Client: The target is the ADP-ribose pyrophosphatase YjhB, of the NUDIX family: MSSLAVPAVSVALVRGDRILLVRRGRAPSLGLYAFPGGRVEAGETIEEAARRELLEETGLTAGELSPHREYLIAREPDGKPVDFRLQVFKGLYRDGEAEAGDDADEAGWFTLADMESLPVIASVLEVARELLTVPDADLRS

The starting minibinder is: QSFEELKKEAQRLLEEFRKLYDNIDKFSPEKRDEFEDYYFEIIFAYHFIPFMTPEQIRQFIEYLKEAIEKFR

A model of the two together, with the target as the first chain:
Amino acid sequence: MSSLAVPAVSVALVRGDRILLVRRGRAPSLGLYAFPGGRVEAGETIEEAARRELLEETGLTAGELSPHREYLIAREPDGKPVDFRLQVFKGLYRDGEAEAGDDADEAGWFTLADMESLPVIASVLEVARELLTVPDADLRS
Amino acid sequence: QSFEELKKEAQRLLEEFRKLYDNIDKFSPEKRDEFEDYYFEIIFAYHFIPFMTPEQIRQFIEYLKEAIEKFR
């Protein structure tokens, strides 16, 4: 099968008991919530892509970012074909106001309880649970 | 019209769109880059279909039809 895994990144930025989400502002994912993120572009590292997407979509910059989880997103339960390979980075909020930009029409800070009523996929919720139930010291790396 | 009918149409069109990746070496560099952006956005959105309303799925389907026509 000629399926290719698309390399992608996202940033799970934590602020106290809240995590940063953006709402997609245009098709094909209009109205869905996800971490800031996107495709890795030619000539950049995966961390550079993560920082670029965070800035473009929310106006924020992060201090330290460290790898948290890699997802191999597959069409079928057997893990094949793999549609994209997503590196989720974690970090702590530093300063600034989150402002939706680029393809996003909302950027904001959400608790786990808030996320129960949002259209988020299981992997986003899984990461949020992992990061919002630990002390901030464990998120610094 | 129903969620299931829309989902089946989206799946069929996605399979058609995926086949266009077989032609990527025939695209100019600019068209290839543009195709990669469409490909990423479409594949990403497809994994959200269980969370979409019927209207969101219709918008996804229209986007997919436009992409197929553009890169066919």

Consultant: All the structures and outcomes here are computational predictions, so every effect on binding is computed rather than measured.

Client: What happens with tyrosine in place of the binder's Arg18, phenylalanine in place of Glu41 and tyrosine in place of Gln56? Arg18 and Glu41 form salt bridges with the target's Asp83 and Arg24, and Gln56 hydrogen-bonds to its Leu30 backbone.

Consultant: The mutant ranks far lower than the starting design, our incumbent, and cannot be placed reliably on the target. Trading three polar links for bulky rings may be too much, though no single mutation can be blamed.

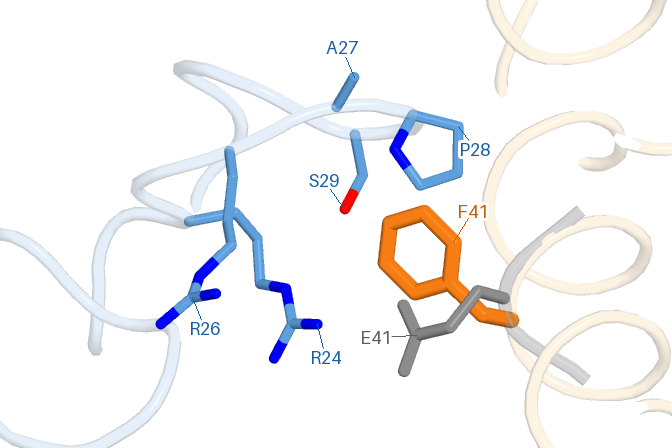
Phenylalanine in place of Glu41, overlaid on the earlier pose near target Arg24 and Pro28, with old side chains gray, new ones orange and target residues blue. Only one of the repeated predictions is pictured each time, with dashes for its possible hydrogen bonds; only those that persist from model to model count as bonds in the text.

Client: Suppose phenylalanine in place of Glu41 comes with isoleucine in place of Phe51 and phenylalanine in place of Tyr63. Phe51 rests on the target's Val120 and Ile121, Tyr63 on its Ala27 and Pro28.

Consultant: The predicted effect is negative. The binder shifts: Phe41 and Phe63 touch only the target's Pro28, and Ile51 only Val120. Losing the Arg24 salt bridge along with some packing probably contributes.

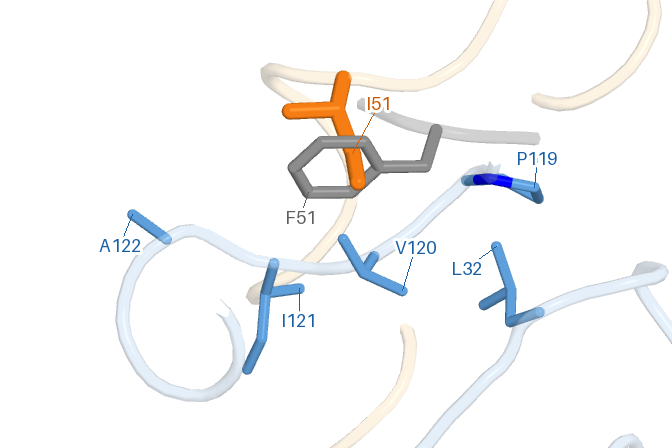
Isoleucine in place of Phe51, beside target Val120 and Ile121.

Client: What about aspartate alone in place of Phe40, which lies in the second helix against the target's Ala8, Gly38 and Arg39?

Consultant: It underperforms in silico, and no dependable pose emerges. Although the target's arginine might seem to invite an acid, this spot apparently needs a broad, nonpolar ring to cover the small residues beside it.

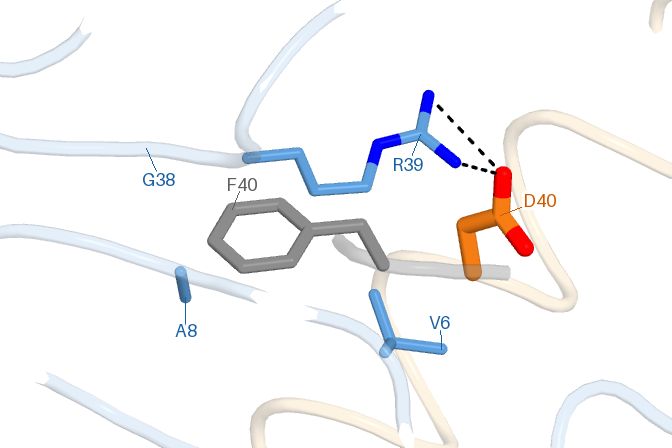
Aspartate in place of Phe40, with target Val6, Ala8, Gly38 and Arg39.

Client: Take isoleucine in place of Arg18, lysine in place of Glu41 and lysine in place of Ile42. The first two make those salt bridges, while Ile42 only grazes the target's Pro28.

Consultant: The calculation strongly disfavors this, and the binding mode is uncertain. Neither bridge can form, and Lys41 would bring a positive charge toward the target's Arg24, so electrostatics is a plausible cause.

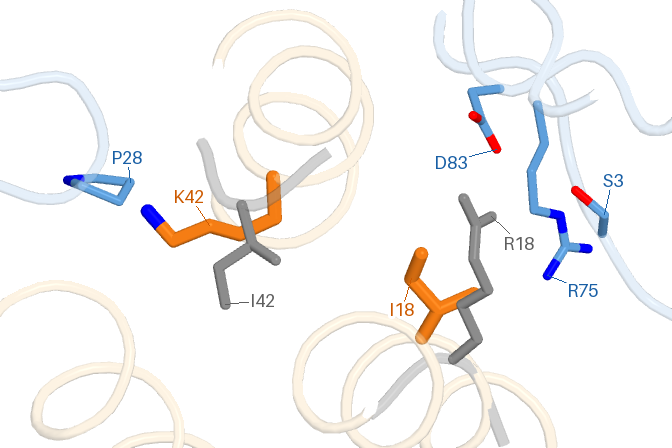
Isoleucine in place of Arg18 and lysine in place of Ile42, overlaid on the earlier pose near target Pro28, Arg75 and Asp83.

Client: And serine in place of Phe44, which sits against the target's Ser29 and Phe84?

Consultant: The ranking is essentially unchanged, so the incumbent stays. Ser44 hardly reaches Phe84, but the binder's Glu36 now meets the target's Arg39, and its Tyr39 hydrogen-bonds to Asp83. These may compensate; a ring at the interface need not be indispensable.

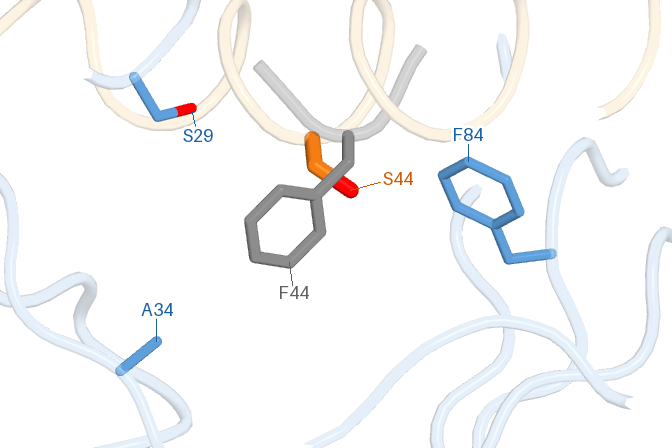
Serine in place of Phe44, near target Ser29 and Phe84.

Client: How do glutamate in place of Gln56 and alanine in place of Tyr63 fare? In the third helix, these residues hold the target's Leu30 backbone and its Ala27 and Pro28, respectively.

Consultant: This mutant ranks lower. Glu56 loses the hydrogen bond, Ala63 reaches only Pro28, and the binder's Met52 leaves the target's Leu32. The pair seems to loosen the hold on this target loop.

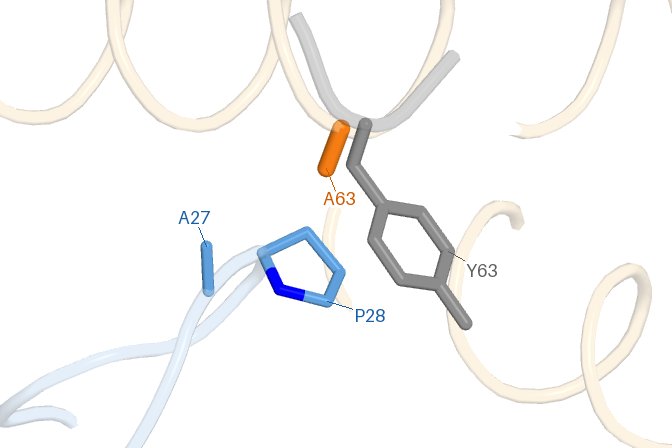
Alanine in place of Tyr63, beside target Ala27 and Pro28.

Client: Consider glutamate in place of Asp22, phenylalanine in place of Ile43 and leucine in place of Phe51. On the target, Asp22 brushes Ser2, Ile43 contacts Asp83 and Phe84, and Phe51 covers Val120 and Ile121.

Consultant: The predicted effect is neutral, and nothing is kept. Glu22 has no lasting contact, Phe43 retains the same partners, and Leu51 adds the target's Pro119. The hydrophobic replacements appear to do much the same job as the originals.

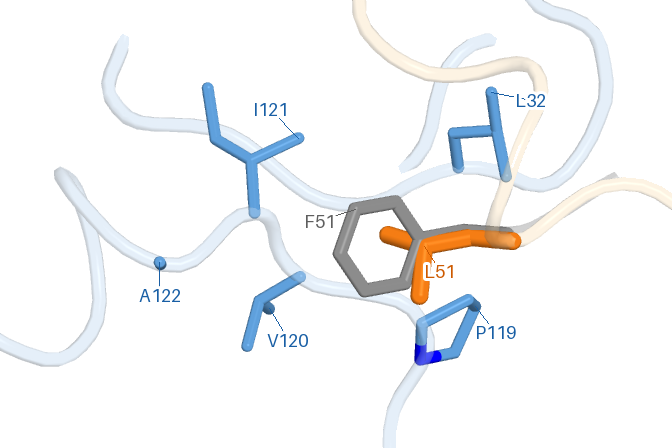
Leucine in place of Phe51, with target Pro119, Val120 and Ile121.

Client: What of arginine in place of Tyr21, which leans on the target's Leu4, plus leucine in place of Gln56, the partner of its Leu30 backbone?

Consultant: It performs about as well as the incumbent in silico and is not adopted. Arg21 keeps the Leu4 contact and hydrogen-bonds to its backbone, while Leu56 only skims Leu30. One new bond may offset the one lost, or neither may matter much.

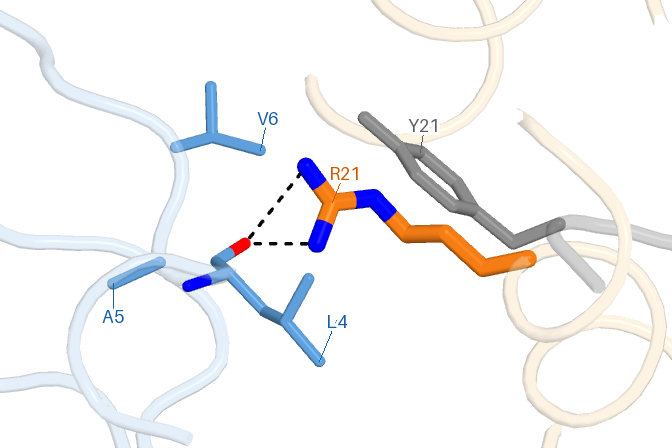
Arginine in place of Tyr21, near target Leu4, Ala5 and Val6.

Client: Now take tyrosine in place of Phe51 and phenylalanine in place of Met52. The old residues contact the target's Val120, Ile121 and Leu32.

Consultant: The pair is disfavored by the calculation. Tyr51 makes only glancing contact with the target's Ala122, and Phe52 with Pro28 and Ser29. Both give up their hydrophobic partners, suggesting that these larger side chains fit poorly together.

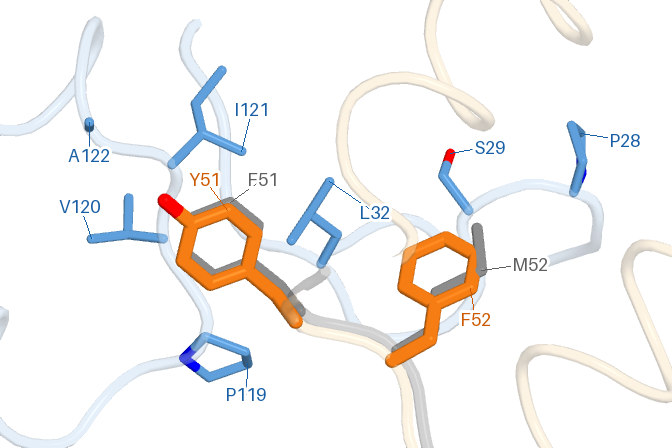
Tyrosine in place of Phe51 and phenylalanine in place of Met52, near target Leu32, Val120, Ile121 and Ala122.

Client: What does leucine in place of Ile43 do by itself, where the binder meets the target's Asp83 and Phe84?

Consultant: The predicted effect is positive, and this mutant becomes the incumbent. Leu43 keeps both partners. Elsewhere, the binder's Gln11 gains a hydrogen bond to the target's Glu76, Glu36 meets Arg39 and Phe44 meets Arg24, while Arg18 leaves Arg75 and Asp83. Leucine branches farther from the backbone and suits helices better, which may help seat the second helix.

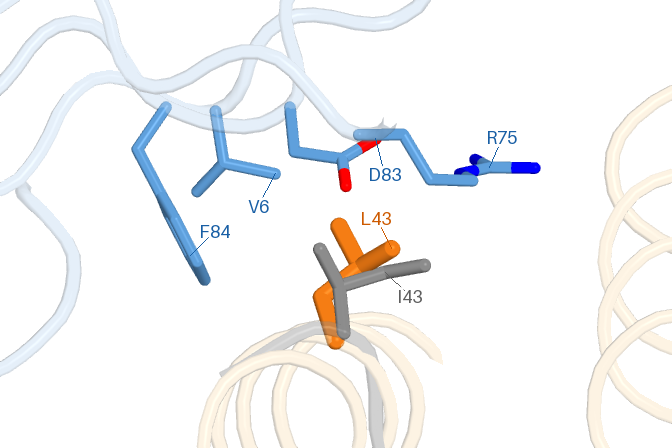
Leucine in place of Ile43, with target Asp83 and Phe84.

Client: On that incumbent, consider tyrosine in place of Gln11, histidine in place of Phe40 and serine in place of Glu41. Gln11 bonds to the target's Glu76, Phe40 covers Gly38, Arg39 and Phe84, and Glu41 pairs with Arg24.

Consultant: It underperforms badly in silico. Tyr11 finds no stable partner, and Ser41 retains only the target's Pro28. His40 touches Val6 and hydrogen-bonds to Arg39, but the binder's Asp33 loses its links to that arginine. The combined loss of salt bridges and nonpolar cover probably outweighs the new bond.

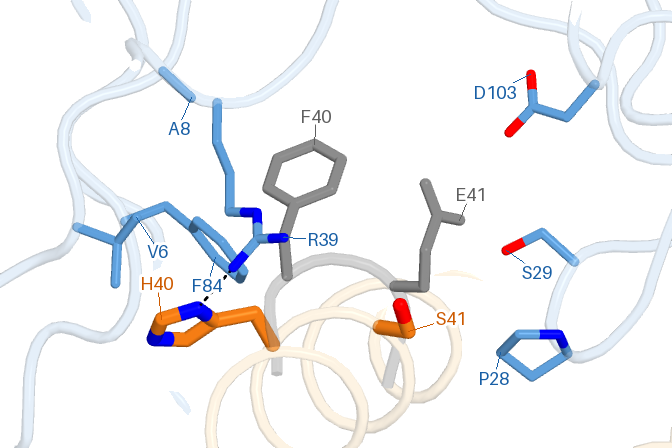
Histidine in place of Phe40 and serine in place of Glu41, near target Val6, Pro28, Arg39 and Phe84.

Client: And serine in place of Leu43, against the target's Asp83 and Phe84?

Consultant: That ranks far lower. Ser43 touches only Phe84, and the binder's Gln11, Leu14 and Glu15 lose their hold on the target's Glu76 and Arg75. Since isoleucine, leucine and, in a combination, phenylalanine all serve here, the position seems to need hydrophobic bulk.

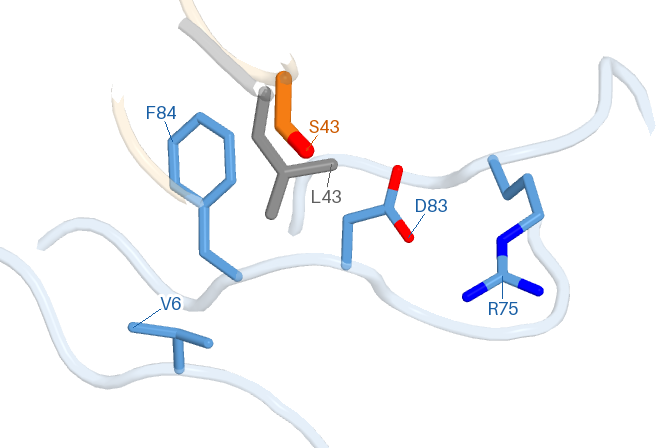
Serine in place of Leu43, near target Asp83 and Phe84.

Client: What about asparagine in place of His47? The histidine nestles among the target's Ile73, Arg75 and Phe84 and hydrogen-bonds to Asp83.

Consultant: The predicted effect is strongly negative. Asn47 just brushes Ile73, the binder moves, and its Gln11, Leu14 and Glu15 again let go of the target's Glu76 and Arg75. Asparagine can form hydrogen bonds too, but it probably lacks the reach and flat ring that let histidine bond and pack at once.

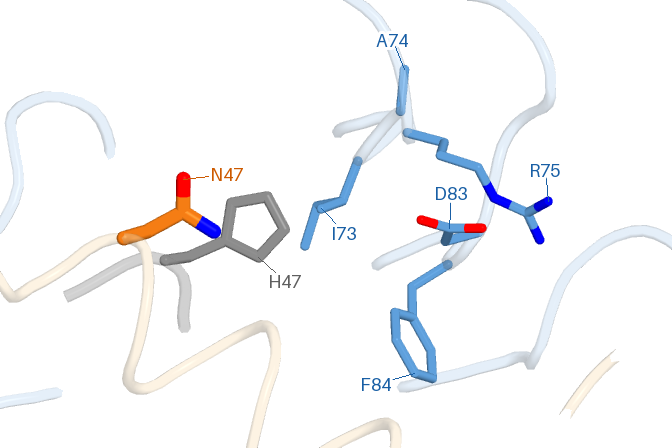
Asparagine in place of His47, among target Ile73, Arg75, Asp83 and Phe84.

Client: Suppose we have phenylalanine in place of Tyr21, at the target's Leu4, and lysine in place of Tyr63, at its Ala27 and Pro28.

Consultant: The calculation disfavors this mutant. Phe21 still touches Leu4, whereas Lys63 has no consistent contact and the binder's Glu41 slips off Pro28. Losing the ring against proline is the likelier cause, although the mutations are not separated.

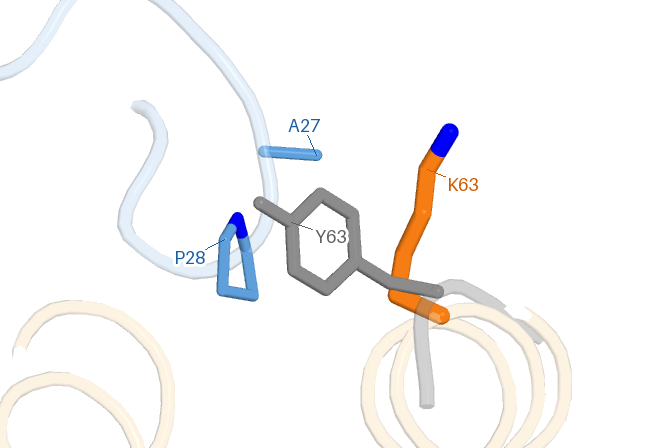
Lysine in place of Tyr63, near target Ala27 and Pro28.

Client: How about valine in place of Arg18, methionine in place of Ala45 and phenylalanine in place of His47? In the incumbent, Arg18 touches the target's Leu4, Ala45 touches Pro28, and His47 bonds to Asp83.

Consultant: It ranks much lower, with no trustworthy pose. Phenylalanine cannot supply histidine's hydrogen bond, and methionine may crowd Pro28, but both explanations are tentative.

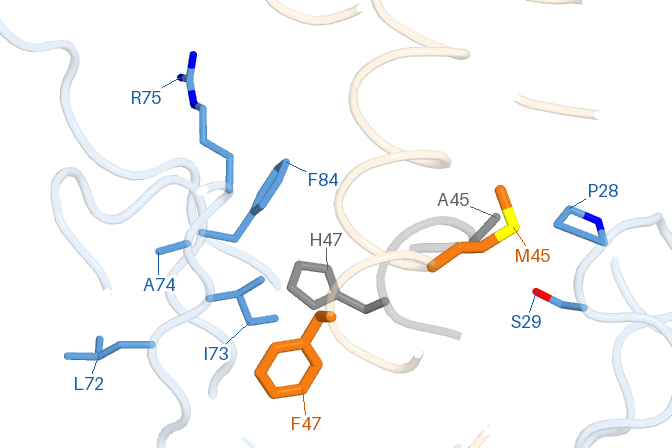
Phenylalanine in place of His47 and methionine in place of Ala45, near target Pro28, Ile73 and Phe84.

Client: What follows from leucine in place of Glu36 and asparagine in place of Phe48? Glu36 makes a salt bridge with the target's Arg39, and Phe48 rests on Leu32 and Ile121.

Consultant: This mutant outperforms the incumbent in silico and replaces it. Leu36 lies against Arg39, Asn48 keeps both neighbors, and the binder's Arg18 returns to the target's Arg75 and Asp83. Leucine may suit the nonpolar stem of Arg39, but the contacts do not clearly explain the gain.

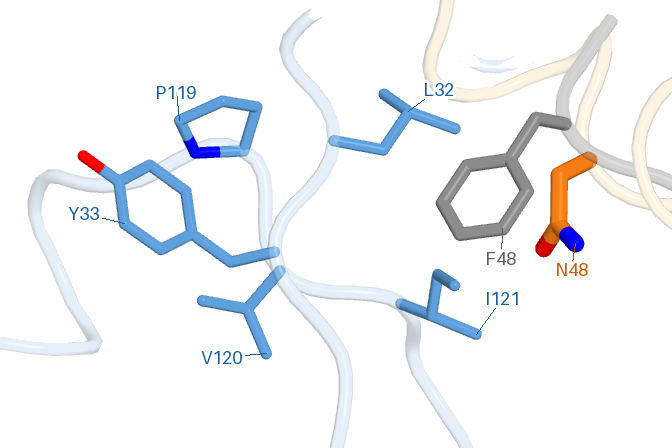
Asparagine in place of Phe48, near target Leu32 and Ile121.

Client: From there, take aspartate in place of Arg18, alanine in place of Tyr21 and serine in place of Phe51. Arg18 pairs with the target's Asp83 but lies near its positive Arg75; Tyr21 now touches Ser3, and Phe51 touches Ile121 and Ala122.

Consultant: The calculation favors this mutant, making it the incumbent. Asp18 forms a salt bridge with Arg75, and the binder's Leu14 and Tyr46 also settle against that arginine. Ala21 and Ser51 make only light contacts. Turning repulsion into attraction is a plausible reason, though credit belongs to the three mutations together.

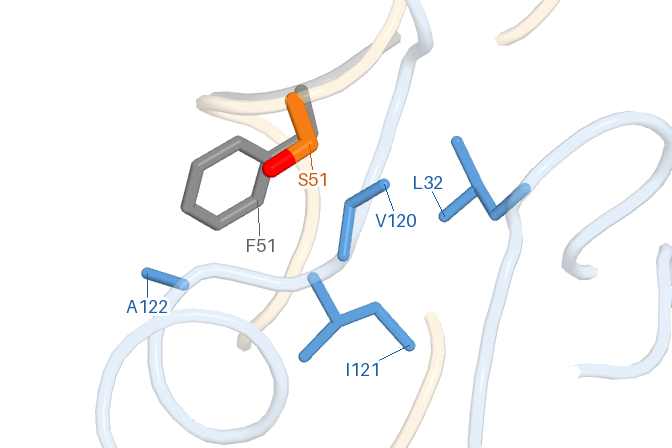
Serine in place of Phe51, near target Leu32, Val120, Ile121 and Ala122.

Client: And glutamate in place of Asp22, which grazes the target's Met1 and Ser2, with arginine in place of Tyr46, which lies on its Arg75?

Consultant: It is heavily disfavored by the calculation. Glu22 contacts Met1 and Arg46 stays against Arg75, but the binder's Asp18 loses its salt bridge and Leu14 its packing there. A positive charge beside Arg75 is the likelier culprit, especially as Glu22 appeared earlier in a neutral mutant.

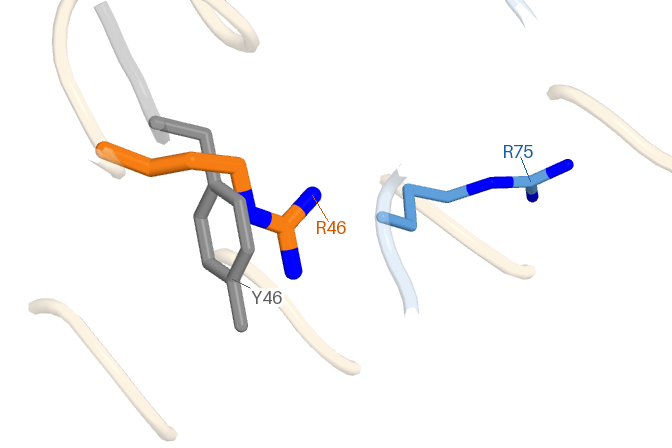
Arginine in place of Tyr46, beside target Arg75.

Client: Which design comes out best overall?

Consultant: The one carrying Asp18, Ala21, Leu36, Leu43, Asn48 and Ser51. It ranks far higher than the start, with a confidently predicted interface: QSFEELKKEAQRLLEEFDKLADNIDKFSPEKRDEFLDYYFEILFAYHNIPSMTPEQIRQFIEYLKEAIEKFR

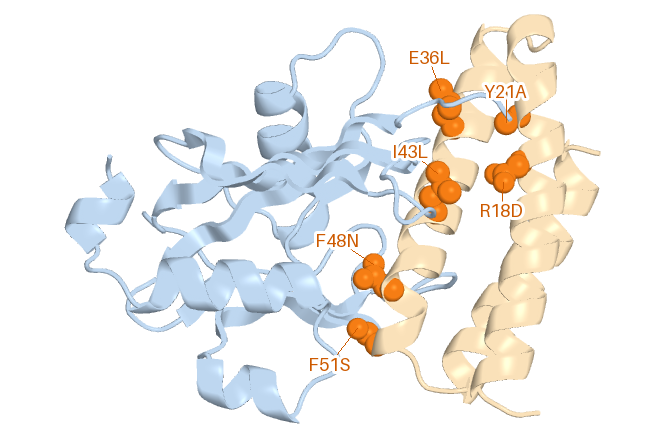
The final complex, with the target pale blue, the binder pale orange and side chains that differ from the start as orange spheres.

Client: So what does this target want from a binder?

Consultant: The predictions favor an interface carried by the binder's second helix. Single mutations support phenylalanine at 40 over the target's Ala8, Gly38 and Arg39; a hydrophobic residue at 43, preferably leucine, against Phe84; and histidine at 47, bonding to Asp83.

Evidence from contacts and combined mutations favors acids facing the target's arginines: the binder's Asp18 at Arg75, Asp33 and Asp37 at Arg39, and Glu41 at Arg24. It also supports keeping Tyr63 against the target's Pro28. Large rings appear optional at binder positions 21, 44, 48 and 51.

The predictions argue against a small polar residue at 40, 43 or 47 and, less directly, against removing the acid at 41 or adding positive charge beside the target's Arg75.